A nanobody against the helicase RuvB

The starting design is a 121-residue nanobody that sits against helices and an N-terminal loop of its target, the Holliday junction ATP-dependent DNA helicase RuvB.

Target sequence: MEQIDALGLDELDRAFLRTLVNVYDGGPAGIEAIAATLGEERDTLEDVVEPYLLQIGFVRRTKRGREVTKQACEHLGLKYPKKMDPALREHKSDAEQPELFEQDNQ

Starting nanobody: QVQLVESGGGSVQAGGSLRLSCAASGYTSSIARMAWFRQAPGKGDERVAVILPSTGGTNYADSVKGRFTISQDNAKNTVYLQMNSLKPEDTALYYCASIEVIELGNVKPNWGQGTQVTVSS

In silico complex, binder last:
């Protein structure tokens, strides 16, 4: 039985997020690793799940893979991993490229 | 106001086909996801198919894989559900839903009122 929450997340969407948090400590993780952990086809995750989670701000992409966001953890009632806390991160001046795909559109 | 209007429902014999449409209007922000749901007598809601407008990616319930196809008209906020090889078990109220992205972390679901599909044996 599929359950849909207030944001339209289904069980696969939630499983993707829980995998990032519980198996990969918030990320980063590659899409193939996540697919293997879930027992799902990579194309389903790449075409349907991940793009949606990126658009709603529950997942972000980095050079090293996918990471969960604090909003996603708050929505699911999960603890945001300590390593993801921005207060513990150095300034990203040595990052190769900042994420430019995220836009604050009204 | 945001509106979702379904059409294309009706009665058909088993083995037949129908094509449903869901026209979305009144959005001021982007639509991240559109889906078709159905509610059969005596059963809960089932998500039949989903499409992401940004990628064209689709996913289907196991009960309809190979028989139903969701698609979209890129020029309009309209999605379709092509239903082939219909069975009496497909009899249900079919309705569409959309997820509008207001801003990152803030989305708004919208629901249509539905269109009845009846498949007779």
């Amino acid at each position: 039985m599929e359950q849909i929450d207030a944001l339209g997340l289904d069980e696969l969407d939630r499983a993707f997020l829980r995998t990032l948090v519980n198996v990969y400590d918030g990320g980063p993780a590659g899409i193939e690793a996540i697919a293997a952990t879930l027992g799902e086809e990579r194309d389903t995750l790449e075409d349907v799940v991940e793009p949606y989670l990126l658009q709603i701000g529950f997942v972000r992409r980095t050079k090293r893979g996918r990471e969960v966001t604090k909003q996603a953890c708050e929505h699911l009632g999960l603890k945001y991993p300590k390593k993801m806390d921005p207060a513990l991160r150095e300034h990203k001046s040595d990052a190769e490229q900042p994420e430019l795909f995220e836009q604050d559109n009204q | 106001q945001v509106q979702l209007v379904e059409s294309g429902g009706g009665s058909v014999q088993a083995g037949g086909s129908l094509r449903l449409s869901c026209a979305a209007s009144g959005y001021t922000s982007s639509i991240a996801r559109m889906a078709w749901f159905r509610q059969a007598p005596g059963k809960g809601d089932e998500r039949v198919a989903v499409i992401l407008p940004s990628t064209g990616g689709t996913n289907y319930a196991d009960s309809v894989k190979g028989r139903f196809t969701i698609s979209q008209d890129n020029a309009k906020n309209t999605v379709y559900l092509q239903m082939n090889s219909l069975k009496p078990e497909d009899t249900a109220l079919y309705y569409c839903a959309s997820i509008e992205v207001i801003e990152l972390g803030n989305v708004k679901p919208n629901w249509g009122q539905g269109t009845q599909v009846t498949v007779s044996s």

Numbering runs sequentially along each chain and follows no antibody scheme. Every structure and binding effect here is a computed estimate, presumably reasonable but never measured.

In CDR1, binder R33 forms a salt bridge with target D13 and hydrogen-bonds to the backbone of target V48. In CDR2, L52 lies against target V48, P51 and Y52, while T55 bonds to the backbone of target D47. CDR3 covers target L7, Y52, I56 and G57. From the framework, F37 meets target I4 and R47 pairs with target D10. This design is the first running best.

Would G57→T/G105→H leave the nanobody binding any differently from the running best? Yes, more weakly, by prediction. Binder G57 in CDR2 grazes target D47 and V48, and G105 in CDR3 bonds backbone to backbone with target I56. The candidate has no reliable placement, so contacts cannot explain the loss.

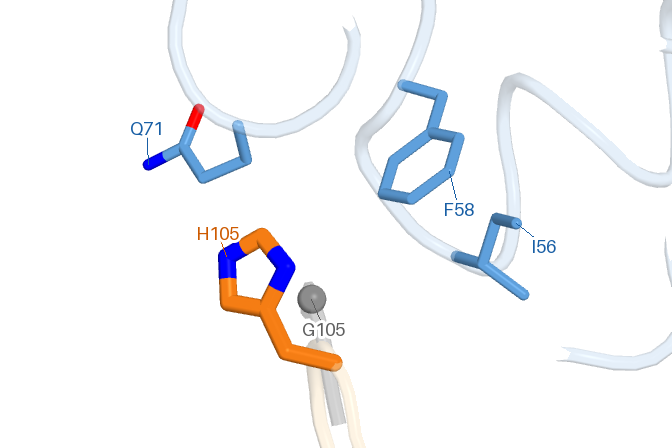
Binder G105→H near target I56, F58 and Q71, with the old side chain gray, the new one orange and target residues blue. The close-ups each come from a single predicted structure, whose polar contacts are dashed; the text follows the consensus of the predictions, so the two can differ.

Does A32→N/L104→G/P109→R make the nanobody bind better? No, it is predicted to bind worse. Beforehand, binder A32 rests on target Y52 and Q55, L104 meets target G57, and P109 skims target A6. The new complex is too uncertain to single out any swap.

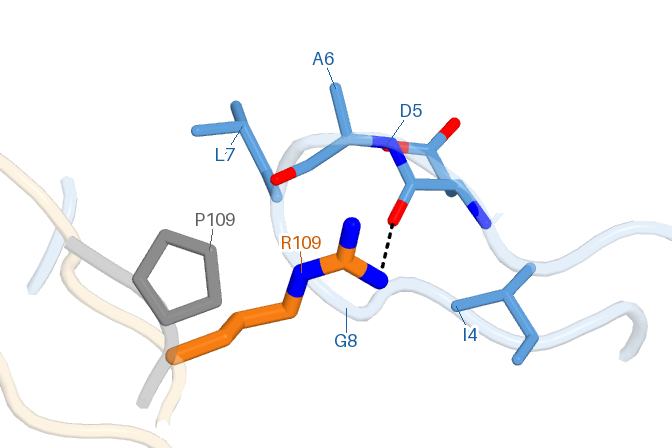
Binder P109→R beside target I4 through G8.

Is the I99→F/G105→F candidate worse at binding than the running best? No, it is predicted to be far better. In CDR3, I99 touches only target Y52, whereas F99 also reaches L7 and G8. Binder F105 keeps the backbone bond to target I56 and adds packing against target G57 and Q71. Both rings plausibly bury more surface, though their shares cannot be separated here. Both swaps carry forward.

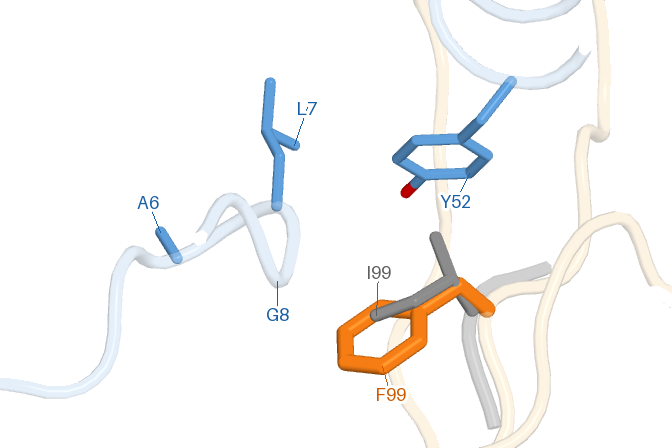
Binder I99→F among target A6, L7, G8 and Y52.

Does F99→E enhance binding? No, it reduces predicted binding. Glutamate still touches target G8 and Y52, even hydrogen-bonding to Y52, but loses L7. Binder R33 also loses its bond to target V48, and binder W111 leaves target I4. A new hydrogen bond apparently cannot repay the lost packing and the cost of partly burying a charge.

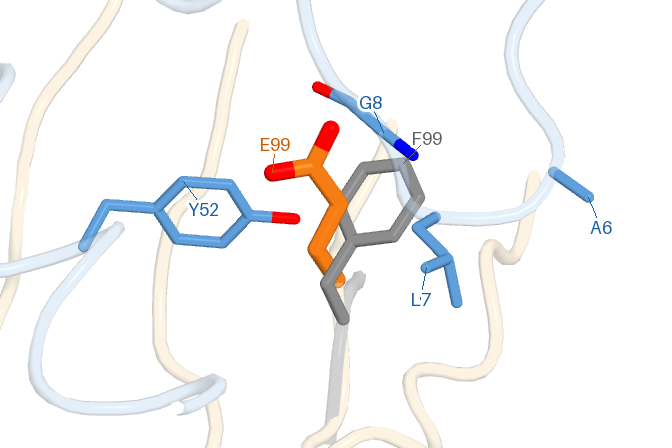
Binder F99→E beside target L7, G8 and Y52.

Is N59→Y/V101→F/F105→I a gain-of-affinity change? No, it reduces computed affinity. Binder Y59 in CDR2 adds target L12 and T44, and F101 in CDR3 adds target I56. Binder I105 keeps its backbone bond but trades target G57 for F58. Meanwhile binder F99 loses target Y52 and binder A32 loses target Q55, so the new contacts may come at the expense of more useful ones.

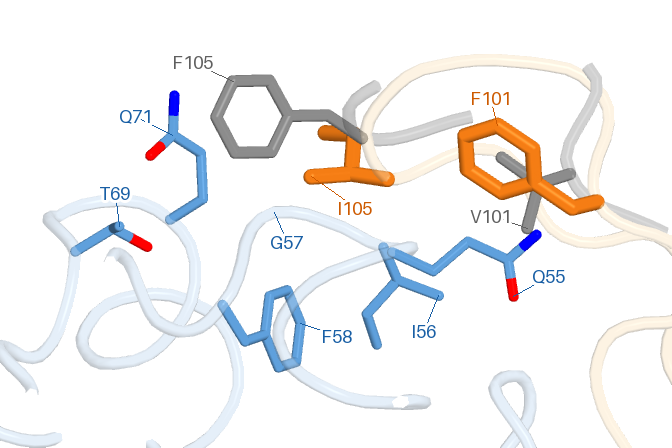
Binder F105→I/V101→F near target Q55, I56, G57, F58 and Q71.

If the running best acquires T55→N, which way would binding move? Probably nowhere, as the prediction stays about flat. Asparagine preserves the hydrogen bond to the backbone of target D47 but gives up packing against D47 and P51, and binder R33 loses a bond to target G8. The polar link may matter more here than the packing. T55 stays.

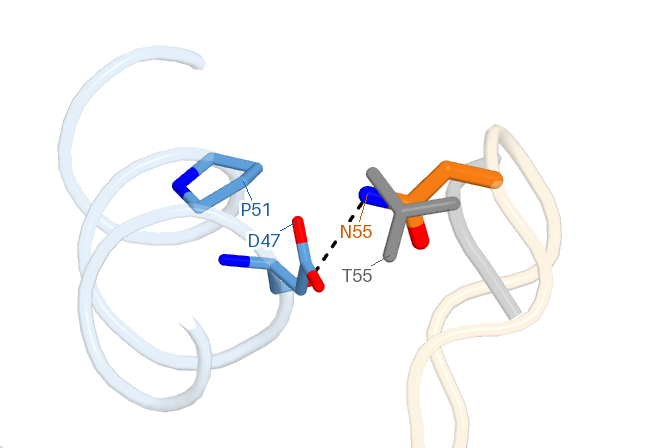
Binder T55→N beside target D47 and P51.

Would G57→Y change how the nanobody binds? Yes, it is expected to bind far more weakly. Tyrosine presses on target D47 and V48, which glycine only brushes, but binder L52 loses target Y52 and binder T55 loses target P51. The ring probably wedges the rest of CDR2 away from the helix.

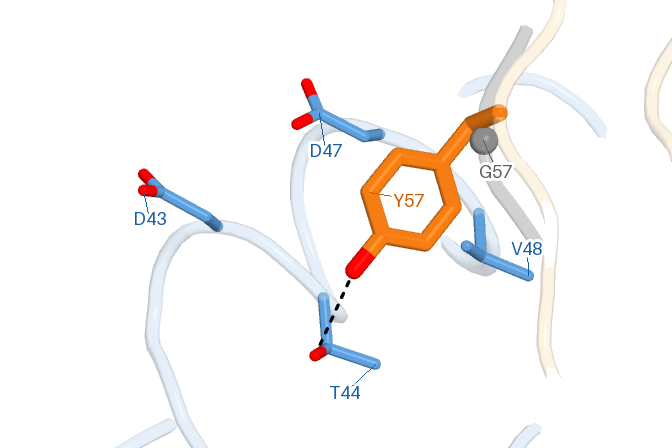
Binder G57→Y near target D43, T44, D47 and V48.

Does N59→L/F105→T make it bind better? No, modelled binding is worse. Binder L59 touches target V48 just as asparagine does. Binder T105 rests on target I56 but loses the backbone bond and the contacts with target G57 and Q71, while binder L104 also leaves that glycine. A loosened CDR3 is a plausible cause, though neither swap is tested alone.

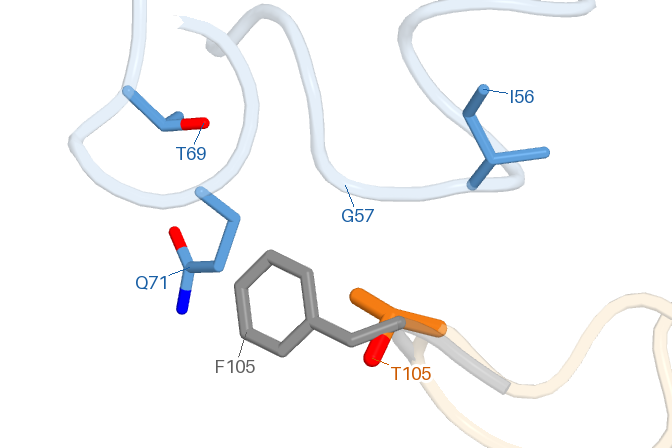
Binder F105→T near target I56, G57, T69 and Q71.

Is R33→E/F99→Y/F105→D worse at binding than the running best? Yes, far worse by prediction, with no dependable bound arrangement. Glutamate would face target D13 with a like charge where arginine makes a salt bridge. Tyrosine adds a hydroxyl near target L7 and Y52, and aspartate replaces the ring lying on target G57 and Q71. Any of these could contribute.

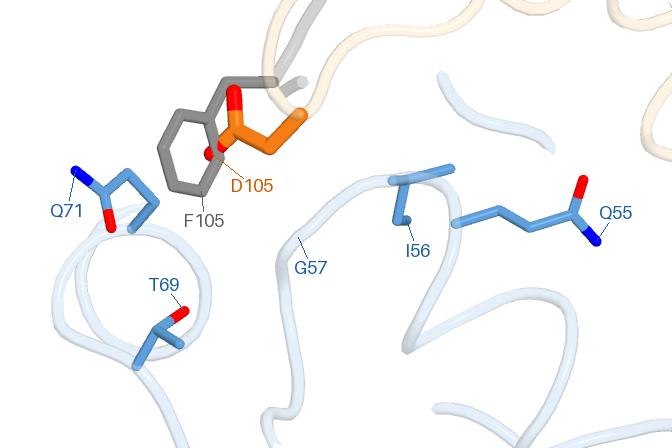
Binder F105→D, laid onto the earlier design's pose, near target I56, G57 and Q71.

Does L52→F enhance binding? No, it sharply reduces predicted binding. Binder L52 nestles among target V48, P51 and Y52, and with phenylalanine the complex cannot be placed with confidence. Both side chains are hydrophobic, so the likely problem is shape: a broad, rigid ring in a space that suits leucine.

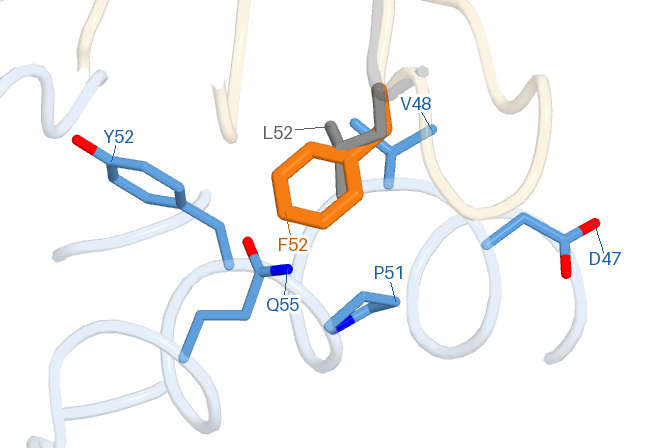
Binder L52→F among target V48, P51 and Y52.

Is G57→A/V107→A a gain-of-affinity change? No, predicted affinity falls. Binder A57 gains contact with target D47, but A107 in CDR3 hardly reaches target L7 and I56, where valine sits snugly. Binder A32, D45 and L52 also lose target Q55, I4 and Y52, respectively. Crowding in CDR2, a gap under CDR3, or both could be responsible.

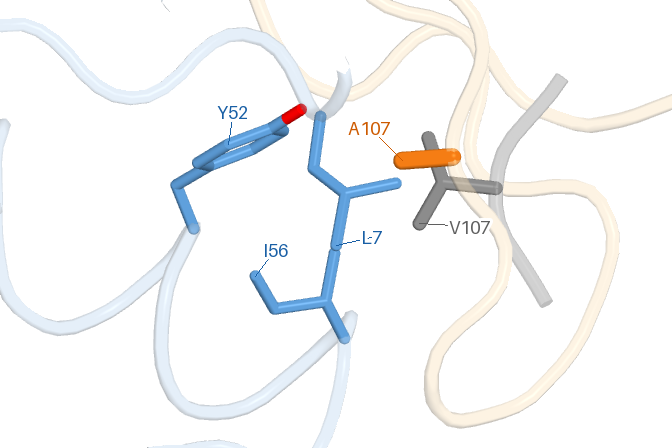
Binder V107→A near target L7, Y52 and I56.

Suppose the running best acquires R33→K/V50→F: where would binding go? Upward, the prediction says. Lysine keeps the salt bridge to target D13, the bond to the G8 backbone and the contact with Y52, but drops the bond to V48. Binder F50 in CDR2 now leans on target V48, which valine scarcely reaches. Together they appear to outweigh lost framework packing against target I4 and D10, and both join the running best.

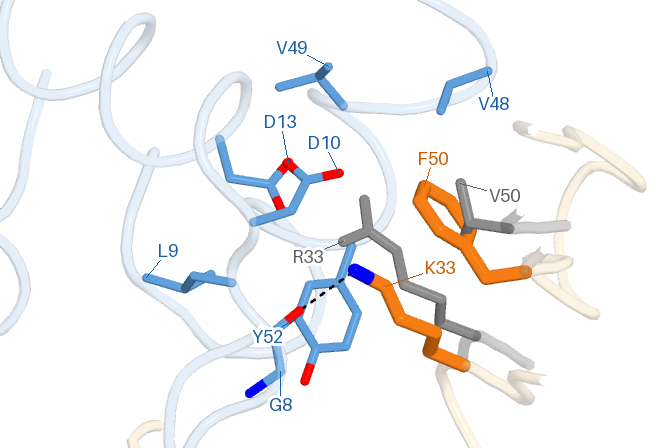
Binder R33→K/V50→F near target G8, D13, V48 and Y52.

Would K33→Y/T55→V bind any differently from the running best? Yes, far more weakly in the prediction, and no clear pose emerges. Tyrosine lacks the charge that pairs with target D13, and valine lacks threonine's hydroxyl for bonding to the backbone of target D47. Losing either polar anchor might be costly.

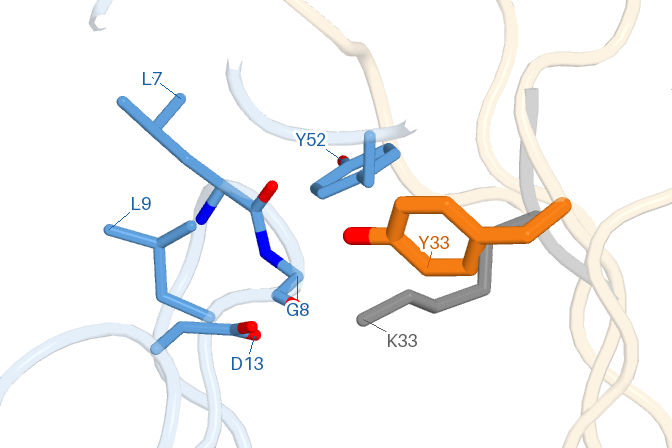
Binder K33→Y, laid onto the earlier design's pose, near target G8, D13 and Y52.

Does K33→Y/G57→M make the nanobody bind better? No, it is predicted to bind far worse, and its position is again unresolved. The charge facing target D13 is gone, and methionine adds bulk beside target D47 and V48. Since tyrosine at binder position 57 is harmful by itself, K33→Y cannot be assigned all the blame.

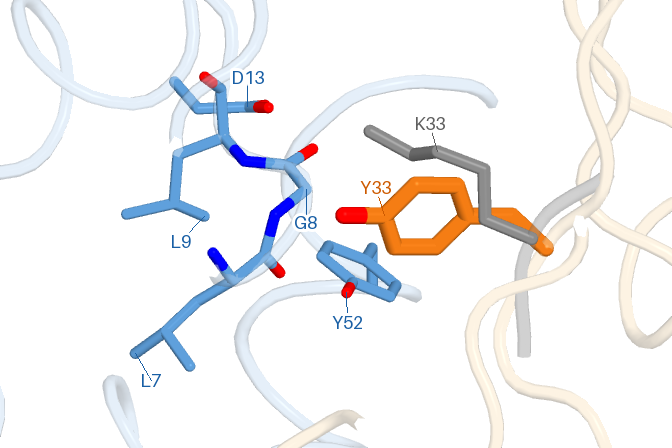
Binder K33→Y, overlaid on the earlier design's pose, with target L7, G8, L9, D13 and Y52.

Is the V107→P candidate worse at binding than the running best? No, it is computed to be better. At this stage binder V107 rests only on target I56, while proline engages L7 too. Binder D45 regains target I4, and binder F50 picks up target D10. Proline's compact ring may fit this nonpolar patch while stiffening CDR3. The swap is kept.

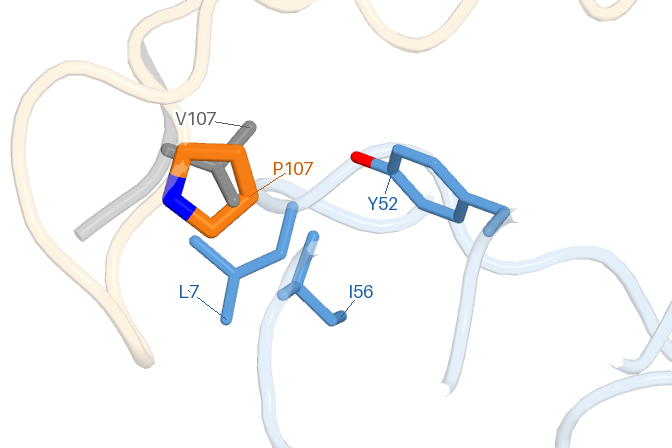
Binder V107→P beside target L7, Y52 and I56.

Does S54→E/T55→F enhance binding? No, it greatly reduces predicted binding and leaves no trustworthy pose. Binder S54 lies at the fringe of target P51 and Q55, and T55 bonds to the backbone of target D47. Phenylalanine has no side-chain donor for that bond, and glutamate brings negative charge toward an acidic helix, so either may hurt.

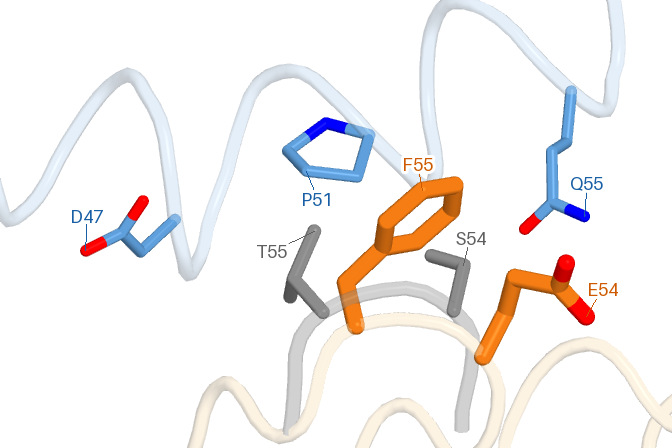
Binder T55→F/S54→E, laid onto the earlier design's pose, near target D47, P51 and Q55.

Is K33→R/F99→E/V101→I a gain-of-affinity change? No, expected affinity drops steeply, and the placement is uncertain. Arginine serves at binder position 33 in earlier designs, though without F50, and binder V101 only skirts target Q55 and I56. Removing the ring from target L7, G8 and Y52 is a natural suspect, since F99→E hurts alone, but the other swaps may deepen the loss.

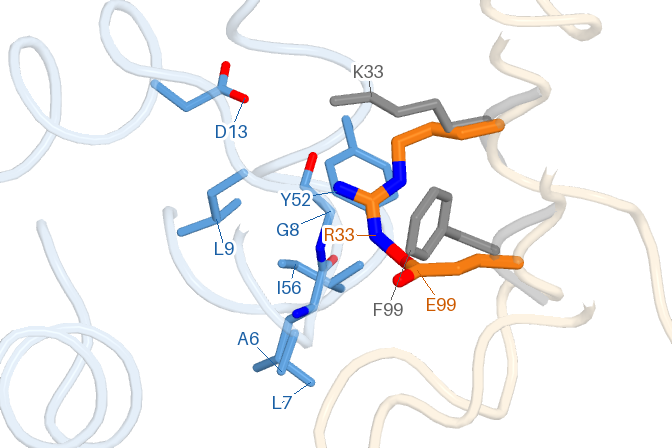
Binder K33→R/F99→E, laid onto the earlier design's pose, near target L7, G8, D13 and Y52.

If the running best takes on A35→L/T58→S/I102→L, which way would binding move? Most likely upward, according to the prediction. Binder L35 in CDR1 reaches target I4, where alanine makes no steady contact. Binder position 58 still only grazes target V48, and 102 has no lasting contact. Binder R47 gains target I4 as D45 leaves it, while binder F50 and N59 lose target D10 and V48, respectively. Better packing around I4 may explain the gain, but no swap is isolated. All three are kept.

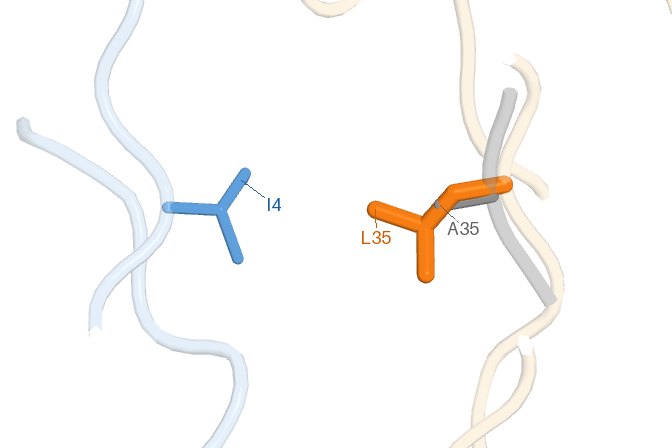
Binder A35→L beside target I4.

That candidate is the overall best, predicted to bind far better than the start, with a confidently modelled interface. It carries R33→K/A35→L/V50→F/T58→S/I99→F/I102→L/G105→F/V107→P.

Final nanobody: QVQLVESGGGSVQAGGSLRLSCAASGYTSSIAKMLWFRQAPGKGDERVAFILPSTGGSNYADSVKGRFTISQDNAKNTVYLQMNSLKPEDTALYYCASFEVLELFNPKPNWGQGTQVTVSS

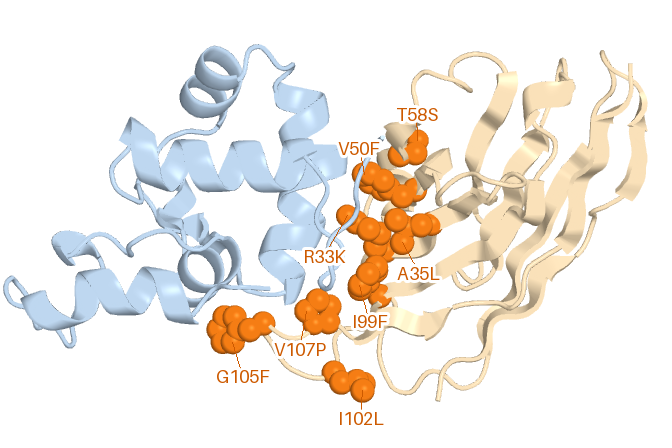
The whole final complex, with the target pale blue, the binder pale orange and side chains that differ from the start as orange spheres.

Against this target, the predictions favor close-fitting hydrophobic side chains around a few polar anchors. In CDR3, they favor phenylalanine at 99 against target I4, L7, G8 and Y52, and proline at 107 against target L7, Y52 and I56. Phenylalanine at binder 105 covers target G57, F58 and Q71 while its backbone bonds to I56. Binder L52 and F50 cover the helix around target V48, and binder L35 and F37 meet target I4, although F50 and L35 are tested only alongside other swaps.

The favored anchors are a positive charge at binder 33, facing target D13, and a small hydrogen-bond donor, threonine or asparagine, at binder 55. Framework R47 adds a salt bridge, to target E2 in the final design. The predictions argue against enlarging binder G57, putting a ring at binder 52 or placing an acid at binder 99. Combinations that remove the charge at 33, the donor at 55 or the ring at 105, or that shrink 107 to alanine, also fare poorly.